Researcher: A tyrosine stands out on this target, set in a helix with a glutamate beside it and another a turn away. The target is a DUF1844 domain-containing protein from the PVC group, possibly just one domain of it, and the binder is a nanobody, numbered sequentially along its chain.

Target: MPEASFSFFVTTLAMQATIALGDVPEPQTNKSQENLPQAKFIVDTLGMLQEKTKGNLTQEEAALIEGVLYELRMSYVQKTGGKK

Starting nanobody: QVQLQESGGGLVQAGGSLRLSCTTSGLISSIKYLSWFRQAPGEEREFVGAIDRKGGITDYADSVKGRFTISRDNAKNTFYLQMNSLKTEDTAVYYCAALERLSPTTPEYKRYWGQGTQVTVSS

Backbone model:
Amino acid sequence: MPEASFSFFVTTLAMQATIALGDVPEPQTNKSQENLPQAKFIVDTLGMLQEKTKGNLTQEEAALIEGVLYELRMSYVQKTGGKK
Amino acid sequence: QVQLQESGGGLVQAGGSLRLSCTTSGLISSIKYLSWFRQAPGEEREFVGAIDRKGGITDYADSVKGRFTISRDNAKNTFYLQMNSLKTEDTAVYYCAALERLSPTTPEYKRYWGQGTQVTVSS
Repeated sequence: MPEASFSFFVTTLAMQATIALGDVPEPQTNKSQENLPQAKFIVDTLGMLQEKTKGNLTQEEAALIEGVLYELRMSYVQKTGGKK
Repeated sequence: QVQLQESGGGLVQAGGSLRLSCTTSGLISSIKYLSWFRQAPGEEREFVGAIDRKGGITDYADSVKGRFTISRDNAKNTFYLQMNSLKTEDTAVYYCAALERLSPTTPEYKRYWGQGTQVTVSS
């Protein structure tokens, strides 16, 4: 079991978002299915976490949450027809 | 090696426009996004917008949405930030950045930075 950390928590949320986006199969069912309202909620949660932790992250932690948000937001935009 | 160089900064009056350029070299296939950040005096560096490396998919911070546009010129290895309807709050050093995905199976990232270019918006 890894130590509780910002990085582990962000990675866990990122995985849940990729499942909700339909980009990775749900582990329990081995099926890929979009749940875009849930994906948006998780992405918005990560955005809120980024804002609440502003000024209090290491360089590595900041790069992680920024990279995760970039990739999740781009996938979300692609799934909603290009409108942001 | 990844290299990023910004240009096009300067002094502009509020309501005006300015276009920044980022000339890139050494972009390896693991680099997924190019982006613009900015940092005002006494503040933390903040995200402005990004463009995925392969296509025209863009994302912008809410504070610049509708006023700023990111574009690319693949023939010149150059990315642009077109800034319109500039406000004094847009005054900052603007940085071009590249984001590398270090692992295909886990979210691990490295960011490369340019040296920055000053944009000053006067009232």

Modeller: Every structure and outcome here is a computed prediction, with no affinity measurement behind it. The starting nanobody is the initial working design, and it has no reliable pose on the target.

Researcher: What does D59->N in the nanobody's CDR2 do?

Modeller: It ranks worse, so D59 stays. The amide removes a negative charge, but neither design docks convincingly, leaving no contacts to explain the difference.

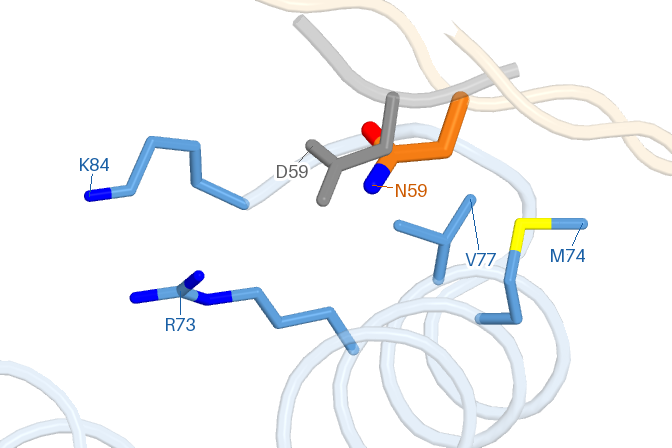
D59->N near target R73, M74, V77 and K84, with the old side chain gray, the new one orange and target residues blue. Each close-up shows one of several predicted models, with close polar atoms joined by dashes; the discussion ignores those that don't recur across predictions.

Researcher: And I51->L and D59->E in CDR2, with Y109->L in CDR3?

Modeller: Predicted binding is weaker, and the edits are dropped. Two are conservative and the third removes an aromatic ring, but with placement still uncertain, none can be singled out.

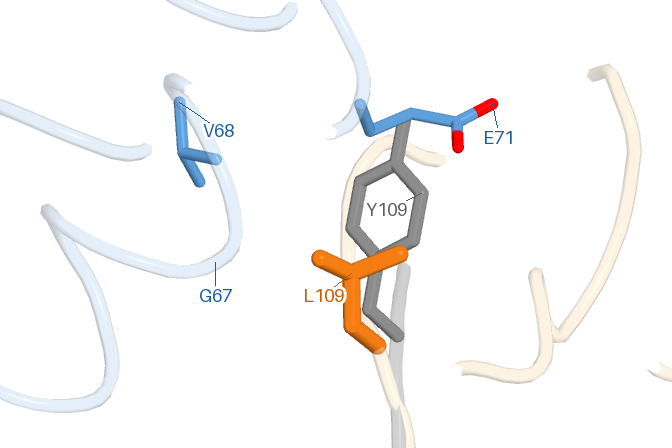
Y109->L near target G67, V68 and E71, with the old binder laid onto the new pose.

Researcher: What about E108->K, Y109->F and R111->K, all in CDR3?

Modeller: This variant ranks better and becomes the working design. A credible pose appears, with F109 against target G67 and E71, and K111 forming a salt bridge to target E66. K108 has no lasting contact. Glycine leaves room on a helix for a flat ring, and reversing the charge at 108 may suit this acidic face, though the three edits share the credit.

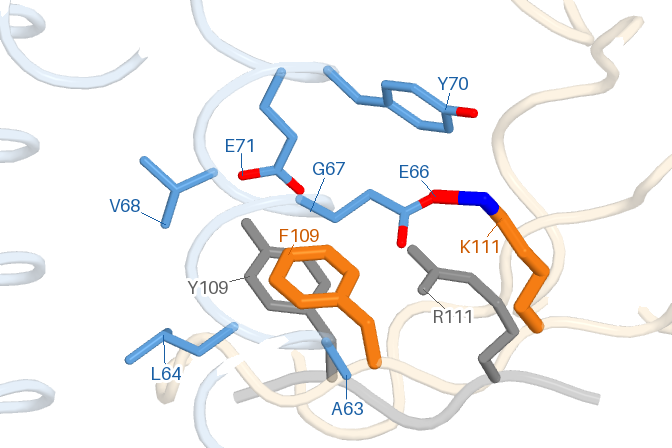
Y109->F and R111->K beside target A63, L64, E66, G67, Y70 and E71.

Researcher: How do Y33->R in CDR1, I57->L in CDR2 and R101->H in CDR3 fare?

Modeller: They are predicted to destabilize the complex greatly, and are discarded. Y33 lies against target Y70, E71 and M74, I57 meets target M74, V77 and Q78, and R101 pairs with target E71. After the edits, no dependable pose remains. Losing the tyrosine ring or trading arginine for a mostly neutral histidine could each contribute.

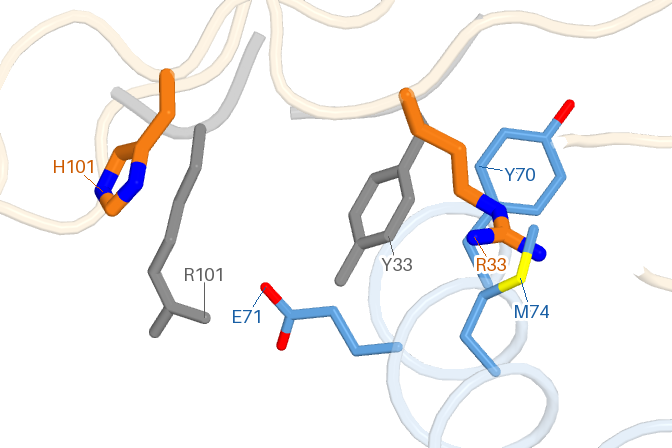
Y33->R and R101->H near target Y70, E71 and M74, with the variant laid onto the earlier pose.

Researcher: What follows from S29->D and L34->F in CDR1?

Modeller: Predicted binding is much stronger, and both carry forward. Neither position steadily touches the target, before or after. The pose shifts, however: the binder's K32 gains a salt bridge with target E71 and rests against it and Y70, while the binder's Y33 leaves E71. The effect seems indirect, perhaps through the shape of the loop.

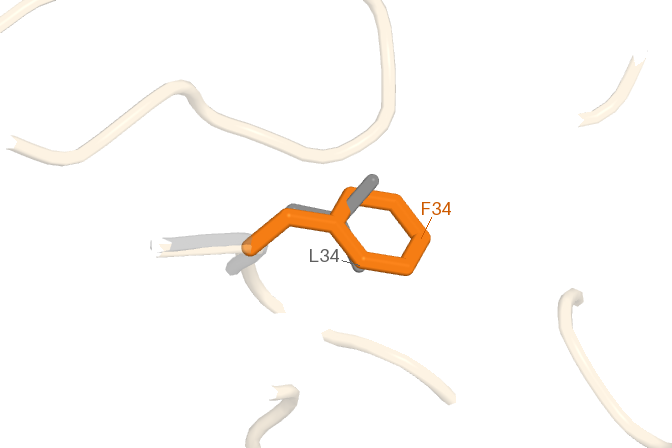
L34->F, with the old binder laid onto the new pose and no target residue close enough to draw.

Researcher: And G55->S in CDR2?

Modeller: It ranks better and joins the working design. Like the glycine, the serine has no persistent target contact, but the pose moves again. The binder's K32 gives up its contacts, while its Y33 packs against target E71 and M74 and hydrogen-bonds to the E71 backbone. Serine may restrict the loop in a way that favors this seating.

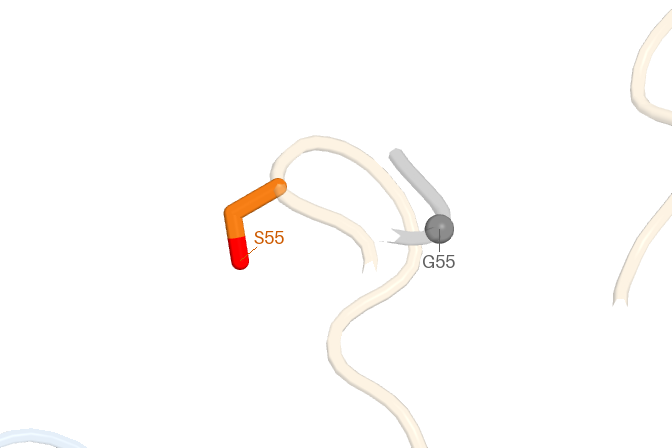
G55->S, with the old binder laid onto the new pose and no target residue within drawing range.

Researcher: What happens with A50->P in CDR2 and R101->N in CDR3?

Modeller: The pair ranks far worse and is left behind. P50 keeps alanine's contact with target Y70 and adds M74, and the binder's Y33 gains a hydrogen bond to target E71. But the short, neutral N101 loses arginine's salt bridge to E71, and the binder's P107 leaves target L64. The lost charge pair is a plausible cause, though proline could also strain the backbone.

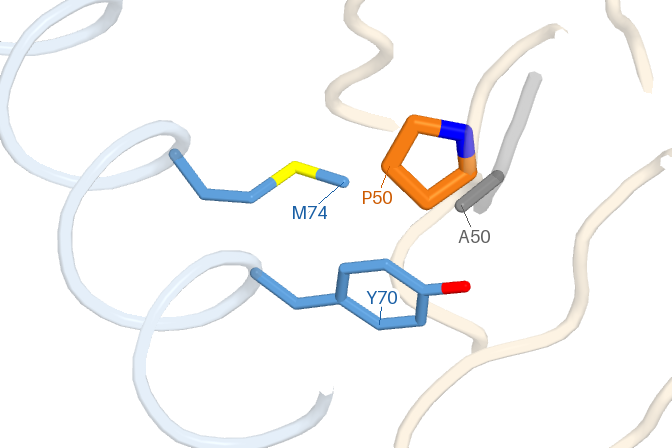
A50->P beside target Y70 and M74.

Researcher: What about T106->P in CDR3?

Modeller: This edit is predicted to stabilize the complex, so it is kept. Neither residue holds a target contact, so contacts don't account for the gain. Proline may stiffen the loop that presents the binder's P107 and F109.

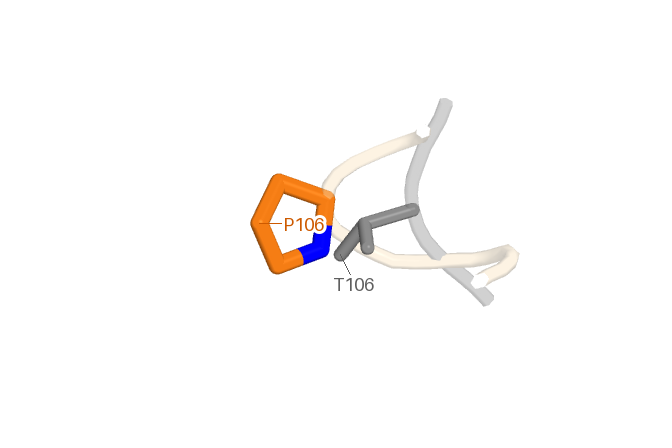
T106->P, with no target residue near enough to draw.

Researcher: And F109->V in the same loop?

Modeller: Predicted binding is far weaker, and F109 stays. In the working design its ring covers target A63, L64 and G67, whereas the valine variant finds no convincing pose. Valine is hydrophobic too, but is probably too short to fill the space over the small alanine and glycine.

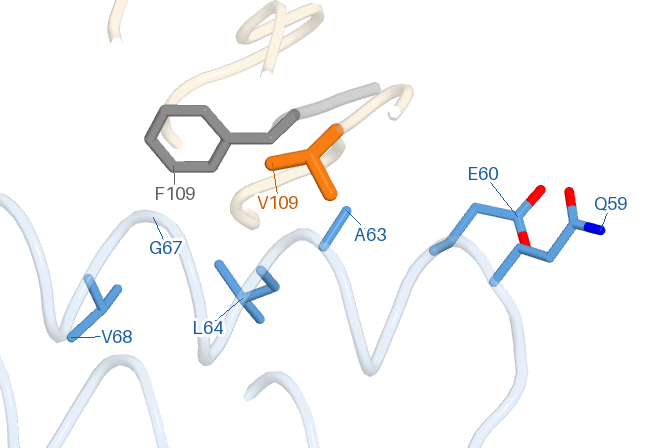
F109->V near target A63, L64, G67 and V68, with the variant laid onto the earlier pose.

Researcher: How about S35->L in CDR1 with F109->L?

Modeller: That variant ranks much worse and is set aside. The nanobody docks differently. S35 only grazes target E66 and Y70, and L35 instead brushes target T12 and M15. L109 abandons the phenylalanine's patch for target V68 and E71, with a backbone hydrogen bond to E71. This fits a preference for the ring, although extra bulk at 35 may also matter.

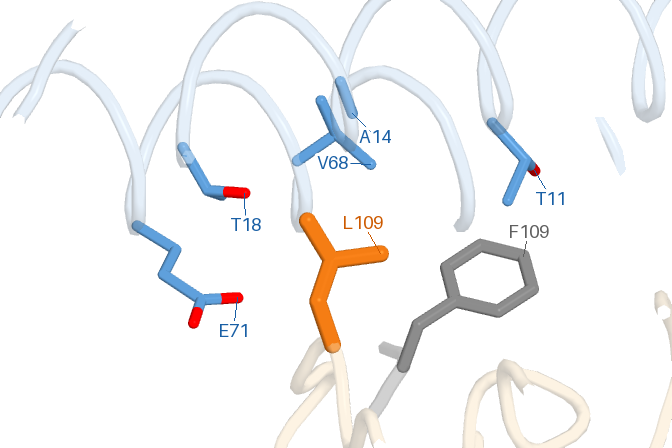
F109->L near target T11, A14, T18, V68 and E71, with the old binder laid onto the new pose.

Researcher: What does L99->K in CDR3 do?

Modeller: It is predicted to destabilize the complex severely, so leucine remains. L99 nestles against target A63, E66 and Y70, and with lysine the pose becomes unreliable. Although a glutamate is close, this spot seems to need nonpolar packing, and burying a charge would be costly.

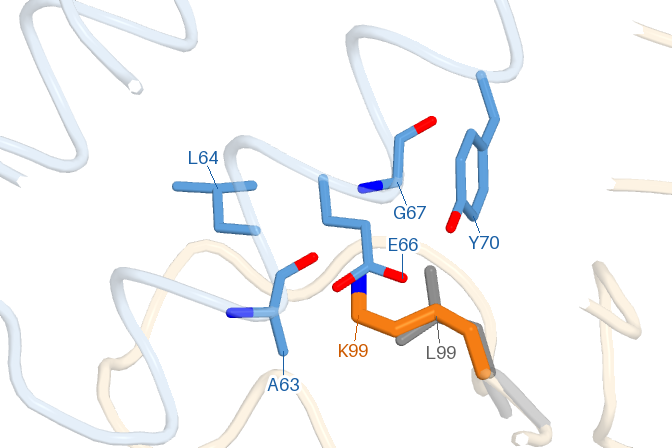
L99->K near target A63, E66 and Y70, with the variant laid onto the earlier pose.

Researcher: And Y33->V in CDR1?

Modeller: It ranks worse and is not kept. Valine retains target Y70 but loses E71, M74 and the backbone hydrogen bond. As the pose shifts, the binder's F47 and A50 leave target Y70, and its I57 leaves M74. New bonds from binder K32 to target E71 and binder D52 to target Y70 apparently cannot make up for tyrosine's reach and hydrogen bonding.

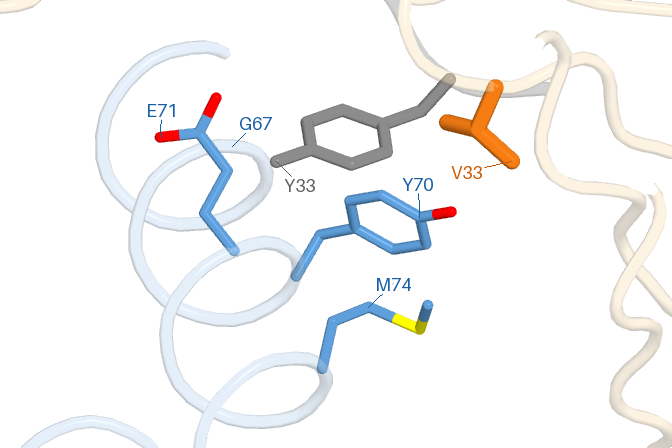
Y33->V beside target G67, Y70, E71 and M74.

Researcher: What comes of L99->F, P106->E and F109->Y in CDR3?

Modeller: Predicted binding is much weaker, and all three are dropped. No trustworthy pose survives to replace the packing of L99 and F109 around target A63. A larger residue at 99, a looser loop or a hydroxyl on the nonpolar patch could each be responsible.

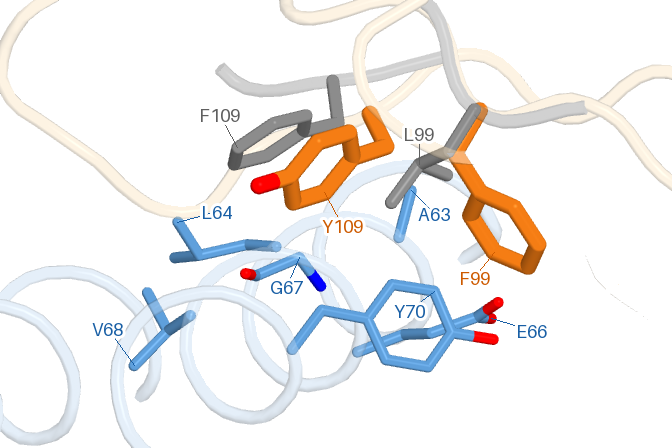
F109->Y and L99->F near target A63, L64, G67 and Y70, with the variant laid onto the earlier pose.

Researcher: And R101->K in CDR3?

Modeller: It ranks about the same, so the working design keeps arginine. Lysine preserves the salt bridge with target E71, and the binder's K32 also comes to rest on that glutamate. A long, positive side chain of either kind seems sufficient.

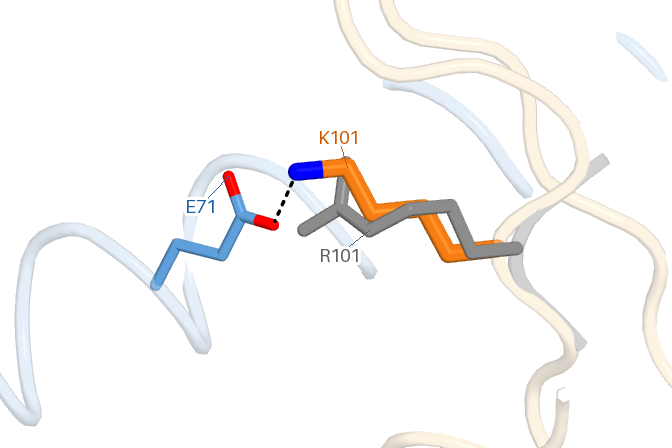
R101->K beside target E71.

Researcher: What about A50->I in CDR2 with P107->N in CDR3?

Modeller: Together they rank far worse and are discarded. I50 still touches target Y70, but N107 trades proline's packing on target T11 and L64 for V68. The pose shifts, drawing binder I57 and D59 onto target V77 and binder F109 onto target E71. Meanwhile the binder's Y33 loses target Y70 and its backbone hydrogen bond, and its E44 loses a salt bridge to target K54. Either crowding at 50 or a more polar, flexible 107 might unseat it.

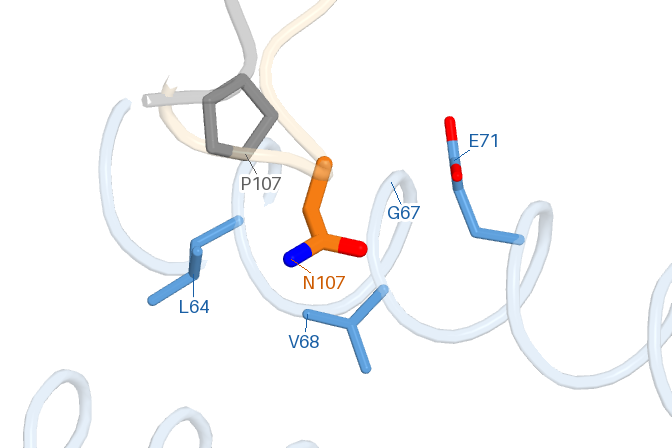
P107->N near target L64, G67, V68 and E71, with the old binder laid onto the new pose.

Researcher: And Y33->W in CDR1, I57->L in CDR2 and K111->F in CDR3?

Modeller: Predicted binding is far weaker, so these are not adopted. The nanobody takes another pose. W33 leaves target Y70, E71 and M74 for F8 and T11, while L57 loses isoleucine's hold on target M74 and Q78. F111 exchanges the salt bridge to target E66 for packing on A14, M15, T18, V68 and L72. The added rings may favor another hydrophobic surface, but their effects can't be separated.

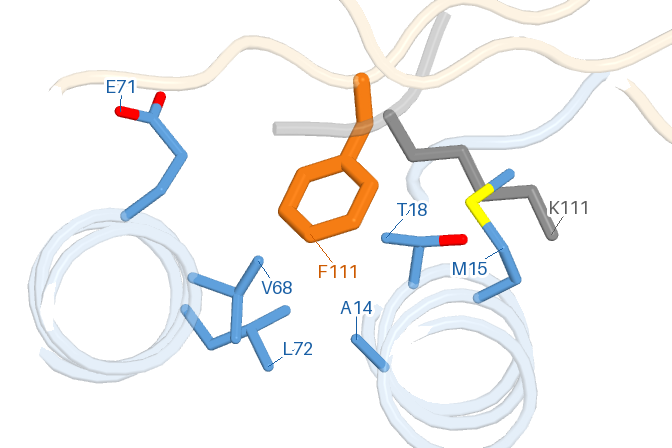
K111->F near target A14, M15, T18, V68, E71 and L72, with the old binder laid onto the new pose.

Researcher: Which design comes out best overall?

Modeller: The one carrying S29->D, L34->F, G55->S, T106->P, E108->K, Y109->F and R111->K. It ranks far better than the start, with a confidently predicted interface.

Final nanobody: QVQLQESGGGLVQAGGSLRLSCTTSGLIDSIKYFSWFRQAPGEEREFVGAIDRKSGITDYADSVKGRFTISRDNAKNTFYLQMNSLKTEDTAVYYCAALERLSPTPPKFKKYWGQGTQVTVSS

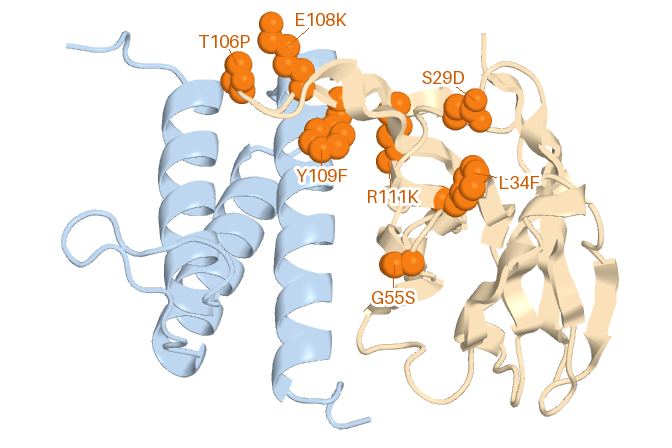
The whole final complex, with the target pale blue, the binder pale orange and side chains that differ from the start as orange spheres.

Researcher: So what does this target want from a binder?

Modeller: The predictions favor nonpolar packing around target Y70, supplied by the binder's Y33, framework F47, A50 and L99. Tyrosine at 33 also hydrogen-bonds to the target backbone. Binder I57 covers target M74 and Q78, P107 meets target T11 and L64, and F109 lies over target A63, L64 and G67.

Around that core, they favor positive side chains facing the target's glutamates: arginine or lysine at 101 for E71, and lysine at 111 for E66. The binder's framework E44 pairs with target K54, though it sits near the like charge of target E51. Positions without steady contacts count too, as serine at 55 and proline at 106 show.

The clearest things to avoid are shrinking 33 or 109 to valine and putting lysine at 99. Removing the positive charge at 101 or 111, or replacing proline at 107, also looks unfavorable, though those changes appear only alongside other edits.